The target is a bacterial HEPN domain-containing protein.

Target sequence: MADLEQARSMLRMAYKDFNALIGMQENSLFADEIFGLHVQQAVEKALKAWLCVNEDIYPLTHELARLLVLLENHGADVEKFWPLVQFTMFAVQARYEEGISDLDEPINRAIEIENVRELLTHVEQRIAA

Starting minibinder sequence: QVEIDSDKYTARPREVGDKTYVLLYLKGKPPTEPFLAGVAPKGTSASFTYVDEDGDKINLKLN

Modelled complex:
């Protein structure tokens, strides 16, 4: 059974992380590792909110690939969100190590903000349906 | 084509867009619990080291 109240609550928390991304977009005082952490947090909460729409329970994990695979197994089309899984490392490793990046390319903050916005908007639509 | 030096995991590549994502799966578990070990441009070779939650070091080679 869907838990829409939990989904809405989780999505509100995801938007708090997203608003932090907006605040960091043009401000080089924030390290890319801090930006990346908030991307990971926004995405994790959004994916968990999406799982709440389809399921009562989501795993306790920071591993974004696992959340996407679970959504995909329930029939969701997650392909366009897949590149966001690269941000998992910021929740696990980057908190303790300066200068480390699993990312194939440097972070483009404007691009990643739009990628996160697309996910959040998609999850809003799933909750409203 | 992912070579891996682990008895605990299997590794599978997933191509999305212009990149290959290297995913680890625990042996004996459903394939719904991947861990991301690394990312490389599609069609390139790369090596990755993954350290799991138990501290085990896994070396991978994408060919």
């Amino acid at each position: 059974m869907a838990d829409l109240e939990q989904a809405r609550s989780m999505l509100r928390m995801a938007y708090k992380d997203f608003n932090a991304l907006i605040g960091m977009q043009e401000n080089s005082l924030f390290a890319d590792e801090i930006f990346g952490l908030h991307v990971q947090q926004a995405v994790e909460k959004a994916l968990k909110a999406w799982l709440c729409v389809n399921e009562d329970i989501y795993p306790l994990t920071h591993e974004l690939a696992r959340l996407l695979v679970l959504l995909e197994n329930h029939g969701a089309d997650v392909e366009k969100f897949w590149p966001l899984v690269q941000f998992t490392m910021f929740a696990v490793q980057a908190r303790y190590e300066e200068g480390i990046s699993d990312l194939d390319e440097p972070i483009n903050r404007a691009i990643e903000i739009e990628n996160v916005r697309e996910l959040l908007t998609h999850v809003e639509q799933r909750i409203a349906a | 084509q992912v070579e891996i030096d682990s008895d605990k995991y299997t590794a599978r590549p997933r191509e999305v867009g212009d990149k290959t994502y290297v995913l680890l799966y625990l042996k004996g578990k459903p394939p719904t619990e991947p861990f991301l070990a690394g990312v490389a441009p599609k069609g390139t070779s790369a090596s990755f080291t993954y350290v799991d939650e138990d501290g085990d070091k896994i070396n991978l080679k994408l060919n």

All structures and binding changes here come from computer modelling, and none has been measured.

## Round 1

Introducing R14I/V16I/T32I/V39I into the binder sharply lowers its predicted affinity. In the starting design, binder Arg14 forms salt bridges with target Glu72 and Glu79 and rests against Trp82. Isoleucine cannot pair with these acids, a plausible cause, but the variant has no reliable pose to inspect. The starting design remains the template, the best design so far, on which new edits are made.

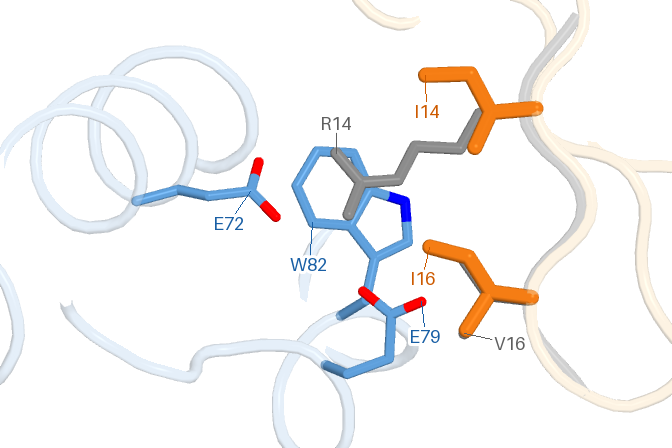
R14I and V16I overlaid on the starting pose near target Glu72, Glu79 and Trp82, with old side chains gray, new ones orange and target residues blue. The close-ups each come from a single predicted structure, whose polar contacts are dashed; the discussion ignores those that don't recur across predictions.

## Round 2

Computationally, the binder carrying Y21F/S47R binds better, and it becomes the template. Without its hydroxyl, the ring at binder position 21 keeps target Pro83, Val85 and Gln86 but leaves Trp82. Binder position 47 has no stable contact either way. The pose shifts, adding hydrogen bonds from binder Lys19 to target Gln86 and from the binder's Leu36 backbone to target Tyr96. This repositioning may explain the gain.

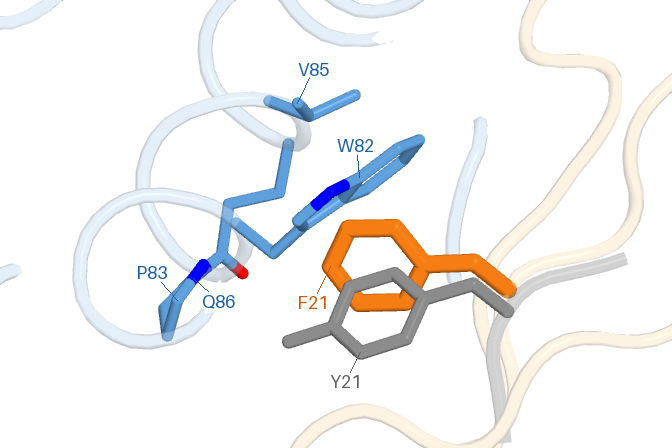
Y21F beside target Trp82, Pro83, Val85 and Gln86.

## Round 3

The V16D/P34L variant is predicted to bind about as strongly as the template, which is kept. On the binder's first strand, Asp16 retains valine's contacts with target Trp82 and Pro83, although it brings a negative charge near Glu79. On the third strand, Leu34 covers target Ala65, Arg66 and Val69 just as proline does. Either both edits are tolerated or their effects cancel.

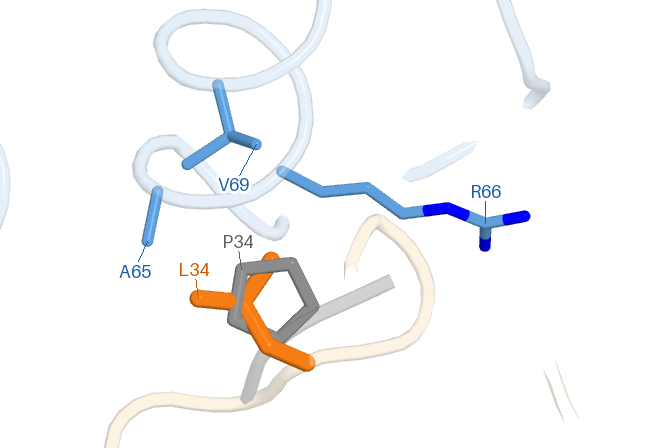
P34L beside target Ala65, Arg66 and Val69.

## Round 4

After P34V/V39I/V51Q, the binder is predicted to bind more tightly, and all three edits enter the template. Binder Val34 keeps proline's three partners, and its branched shape generally suits a strand. The larger binder Ile39 meets target Gln86 and Asp102, where valine meets Ile100. Binder Gln51 gives up packing against target Arg95 and Glu97 but preserves the backbone hydrogen bond to Arg95. No single edit can be credited.

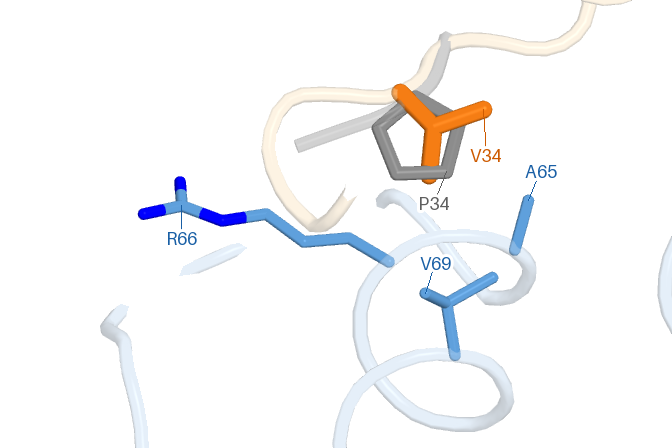
P34V with target Ala65, Arg66 and Val69.

## Round 5

Introducing R14Q/F48Y/E53V lowers the predicted affinity, so the template stands. Neutral Gln14 in the binder loses the salt bridges to target Glu72 and Glu79 and only grazes Trp82. Binder Val53 likewise loses glutamate's salt bridge to target Arg95. Binder Tyr48 makes fuller contact with target Ile100, but that apparently cannot make up for the missing charge pairs.

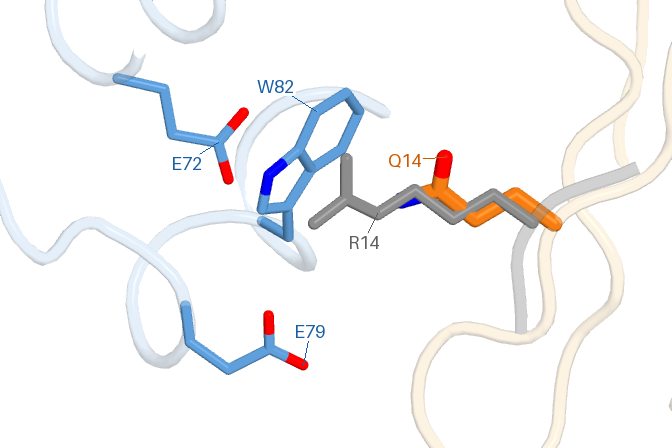
R14Q near target Glu72, Glu79 and Trp82.

## Round 6

In the model, the binder carrying T20V/F21Y/F35Y/N59Y compares favorably with the template and replaces it. Binder positions 20 and 59 have no lasting target contact. Restored Tyr21 lies against target Trp82, Pro83 and Val85, and Tyr35 against target Glu63, matching the phenylalanines they replace. These unchanged contacts do not explain the gain, though elsewhere binder Ile39 acquires a backbone hydrogen bond to target Ile100. The return of tyrosine suggests that phenylalanine at 21 is not essential.

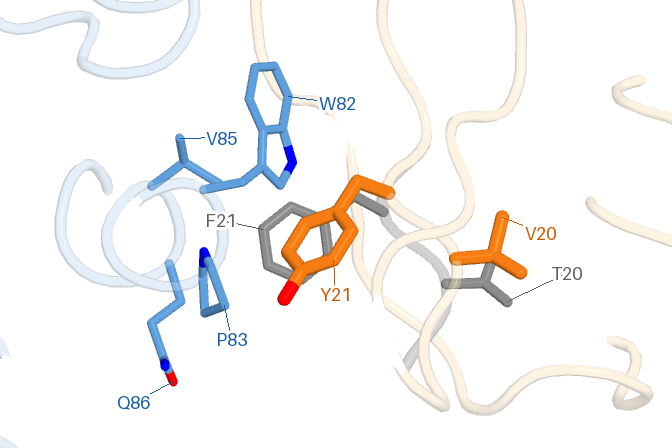
F21Y and T20V, shown with target Trp82, Pro83, Val85 and Gln86.

## Round 7

The R14Q/F48L variant is expected to bind far less strongly and is set aside. Binder Gln14 still lies against target Trp82, but both salt bridges disappear again. Binder position 48 is marginal to the interface as either residue, and Ile39 loses its backbone bond to target Ile100. Together with round 5, this suggests that a long polar side chain at 14 is insufficient without the charge.

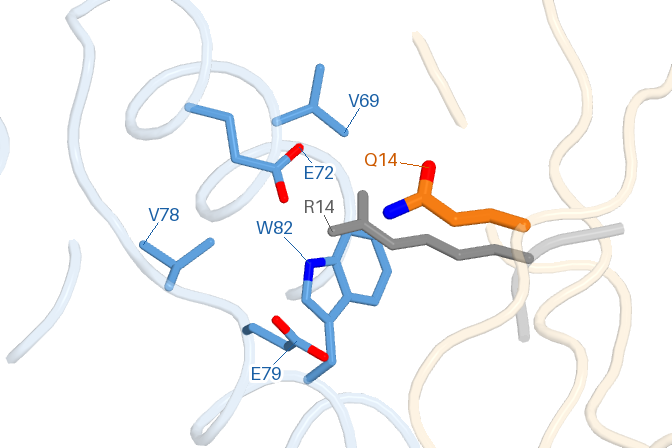
R14Q among target Val69, Glu72, Val78, Glu79 and Trp82.

## Round 8

After V34A/S45N/K57Y, the binder is predicted to bind much more loosely, and the template is unchanged. Binder Ala34 still touches target Val69 but no longer reaches Arg66. Binder Tyr57 forfeits lysine's salt bridge to target Glu97, and Asn45 loses serine's faint contact with target Asp102. The backbone bond to target Ile100 also goes. Reduced packing and the lost charge pair could both contribute.

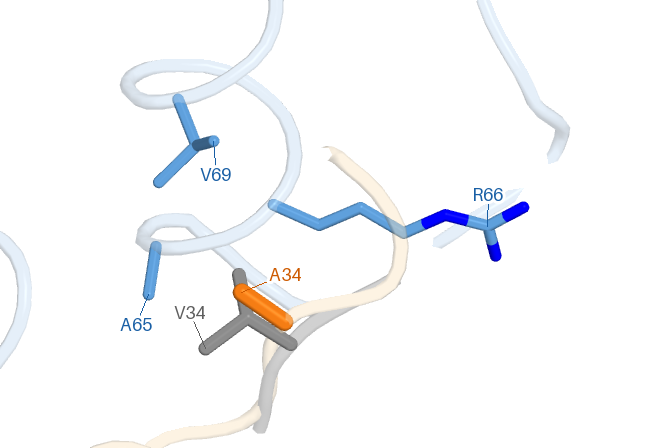
V34A beside target Ala65, Arg66 and Val69.

## Round 9

Introducing P41L/R47F leaves the predicted affinity roughly unchanged, and neither edit is kept. Binder Leu41 takes over proline's contact with target Leu103, one nonpolar side chain standing in for another. Binder position 47 still has no stable partner, which may be why exchanging a charge for an aromatic ring matters so little.

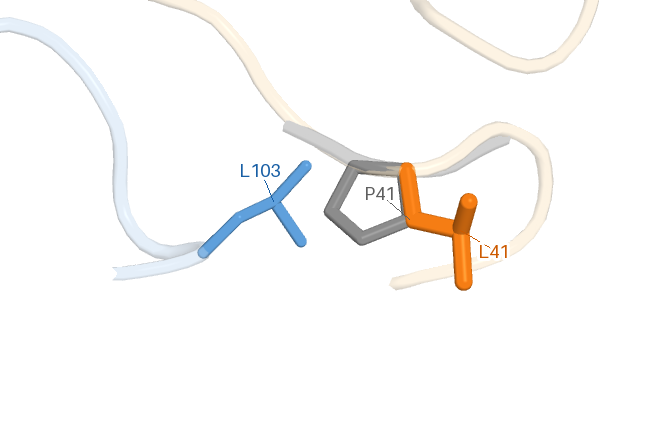
P41L next to target Leu103.

## Round 10

Computationally, the binder carrying Y50F/Q51K performs comparably to the template, which stays. Binder Phe50 loses tyrosine's hydrogen bond to target Arg95 but still lies against Arg95 and Tyr96. Binder Lys51 keeps the backbone bond to Arg95 and adds packing there, while binder Glu53 loses its salt bridge. The ring and backbone contacts may matter more here than the hydroxyl.

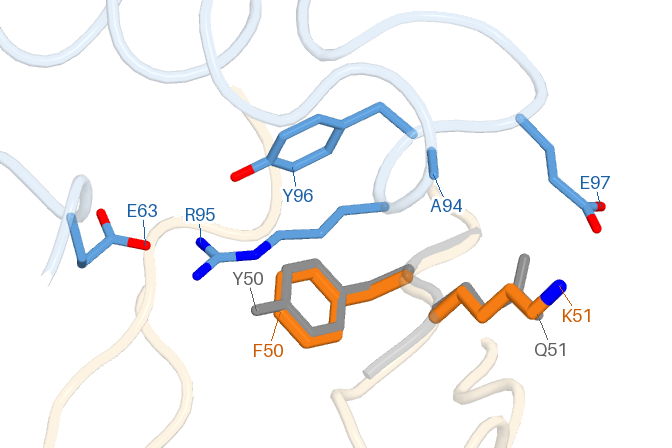
Y50F and Q51K near target Glu63, Ala94, Arg95, Tyr96 and Glu97.

## Round 11

The V16F/K19V/Q51E variant is predicted to bind far more weakly and is not carried forward. Bulky Phe16 in the binder keeps target Glu79 and Pro83 but loses Trp82. Binder Val19 retains target Leu103 but cannot form lysine's salt bridge with Glu105. Binder Glu51 keeps its backbone bond while placing a negative charge near target Glu97. Two edits thus appear to worsen the match to an acidic surface.

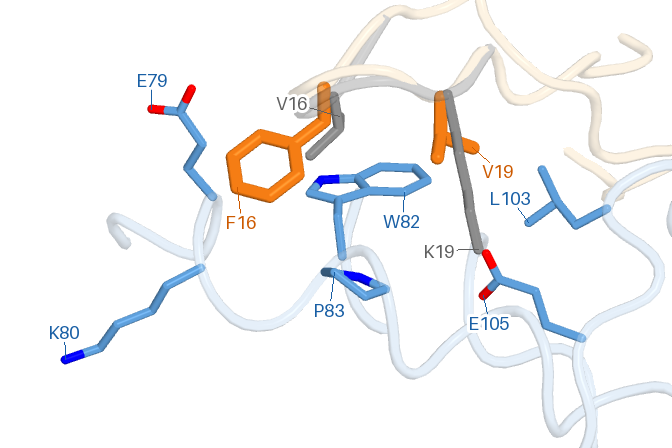
V16F and K19V with target Glu79, Lys80, Trp82, Pro83, Leu103 and Glu105.

## Round 12

After Y35L/A37K/Q51R, the binder is expected to hold on much more loosely, so the template remains. Binder Leu35 still meets target Glu63, and Lys37 gains a salt bridge to target Glu97 where alanine only brushes Tyr96 and Ile100. However, backbone hydrogen bonds vanish between binder 51 and target Arg95, binder 36 and target Tyr96, and binder 39 and target Ile100. The long new side chains may displace this target segment, at a cost one salt bridge cannot repay.

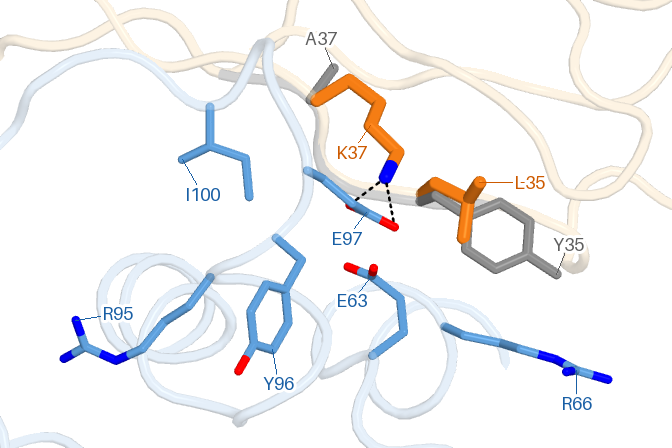
Y35L and A37K near target Glu63, Arg66, Arg95, Tyr96, Glu97 and Ile100.

## Round 13

Introducing R14W/V34E greatly lowers the predicted affinity, and both edits are dropped. No dependable pose emerges, so only the old contacts offer clues. Tryptophan at binder position 14 cannot form salt bridges with target Glu72 and Glu79. Glutamate at 34 might pair with target Arg66, but it would also put a charge against nonpolar Val69.

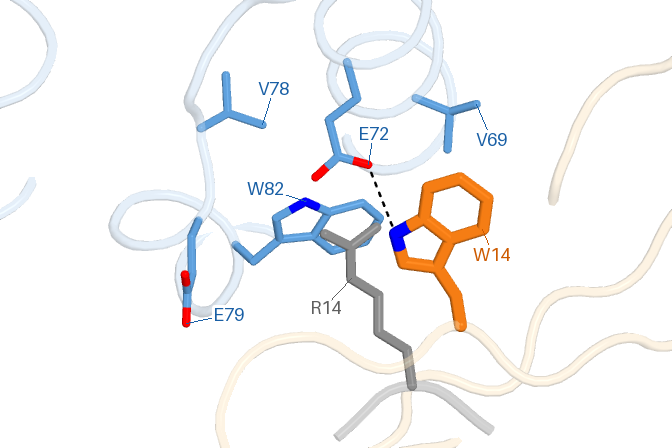
R14W with target Val69, Glu72, Val78, Glu79 and Trp82.

## Round 14

In the model, the binder carrying V34P/Y35F/I39V/Q51I compares very unfavorably with the template, which is retained. Binder Pro34 adds target Ala65, but nearby Thr32 loses target Val69, Leu70 and Asn73, and Phe35 only skims Glu63. Binder Val39 keeps the backbone bond to target Ile100 but loses packing against Gln86, Ile100 and Ser101. Binder Ile51 adds packing against target Arg95 and Glu97, evidently too little to compensate.

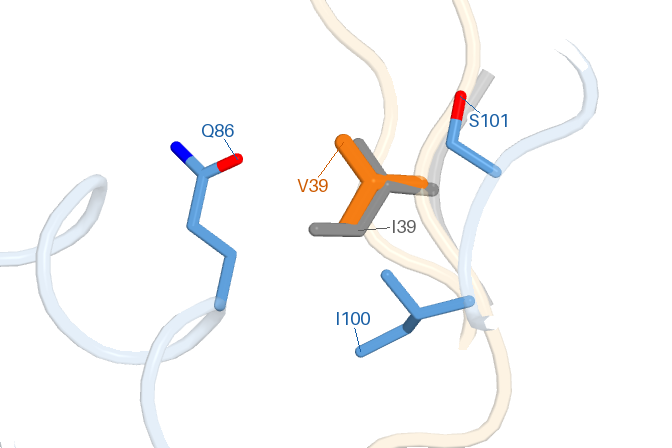
I39V beside target Gln86, Ile100 and Ser101.

## Round 15

The V34P/I39V/Q51I variant is also predicted to bind far less strongly, leaving the template in place. Binder Tyr35 is kept this time, so the previous loss does not require Y35F. Binder Pro34 again gains target Ala65 while Thr32 loses Val69 and Leu70. Binder Val39 touches only target Gln86, and Ile51 lies against Tyr96 and Glu97, both without their backbone bonds. This roughly reverses round 4 and supports its edits as a group.

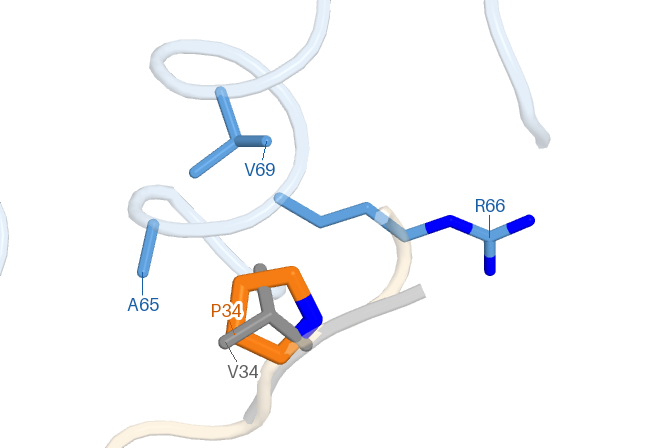
V34P with target Ala65, Arg66 and Val69.

## Round 16

After R14F/P31F/V34S/A46R, the binder is expected to bind far more loosely, and the edits are discarded. The model finds no trustworthy pose. Binder Phe14 removes the charge that pairs with target Glu72 and Glu79, and Ser34 offers less nonpolar surface to target Val69. Binder positions 31 and 46, formerly near target Val69 and Asp102 respectively, both grow bulkier. Any of these could contribute.

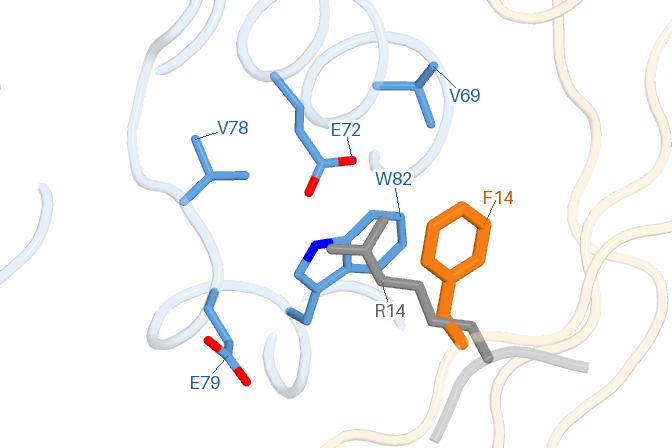
R14F among target Val69, Glu72, Val78, Glu79 and Trp82.

## The final design

The best design is the round 6 template, predicted to bind far better than the start, with a confidently modelled interface. It carries T20V/P34V/F35Y/V39I/S47R/V51Q/N59Y.

Final sequence: QVEIDSDKYTARPREVGDKVYVLLYLKGKPPTEVYLAGIAPKGTSARFTYQDEDGDKIYLKLN

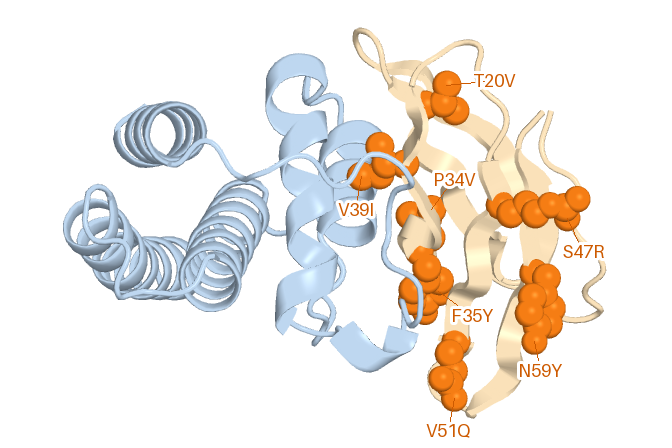
The final complex, with the target pale blue, the binder pale orange and side chains that differ from the start as orange spheres.

## What this target wants

The predictions favor complementary charges, above all binder Arg14 between target Glu72 and Glu79. Every variant replacing it fares worse, though always with other edits present. Binder Lys19, Lys57, Glu33 and Glu53 pair with target Glu105, Glu97, Arg66 and Arg95, respectively.

For packing, the predictions favor a compact binder residue at 16, an aromatic ring at 21 and Leu23 around target Trp82. Binder position 34 suits a medium nonpolar side chain against target Arg66 and Val69, with valine in the best combination alongside Ile39 and Gln51. Rings at binder 35 and 50 lie against target Glu63 and the Arg95–Tyr96 pair, while positions 41 and 47 appear tolerant.

The modelled interface also relies on backbone hydrogen bonds from binder 36, 39 and 51 to target Glu63, Tyr96, Ile100 and Arg95. The predictions argue against disturbing these bonds, removing the charge at 14, making 34 tiny or charged, or trading away the lysines that face the target's acids.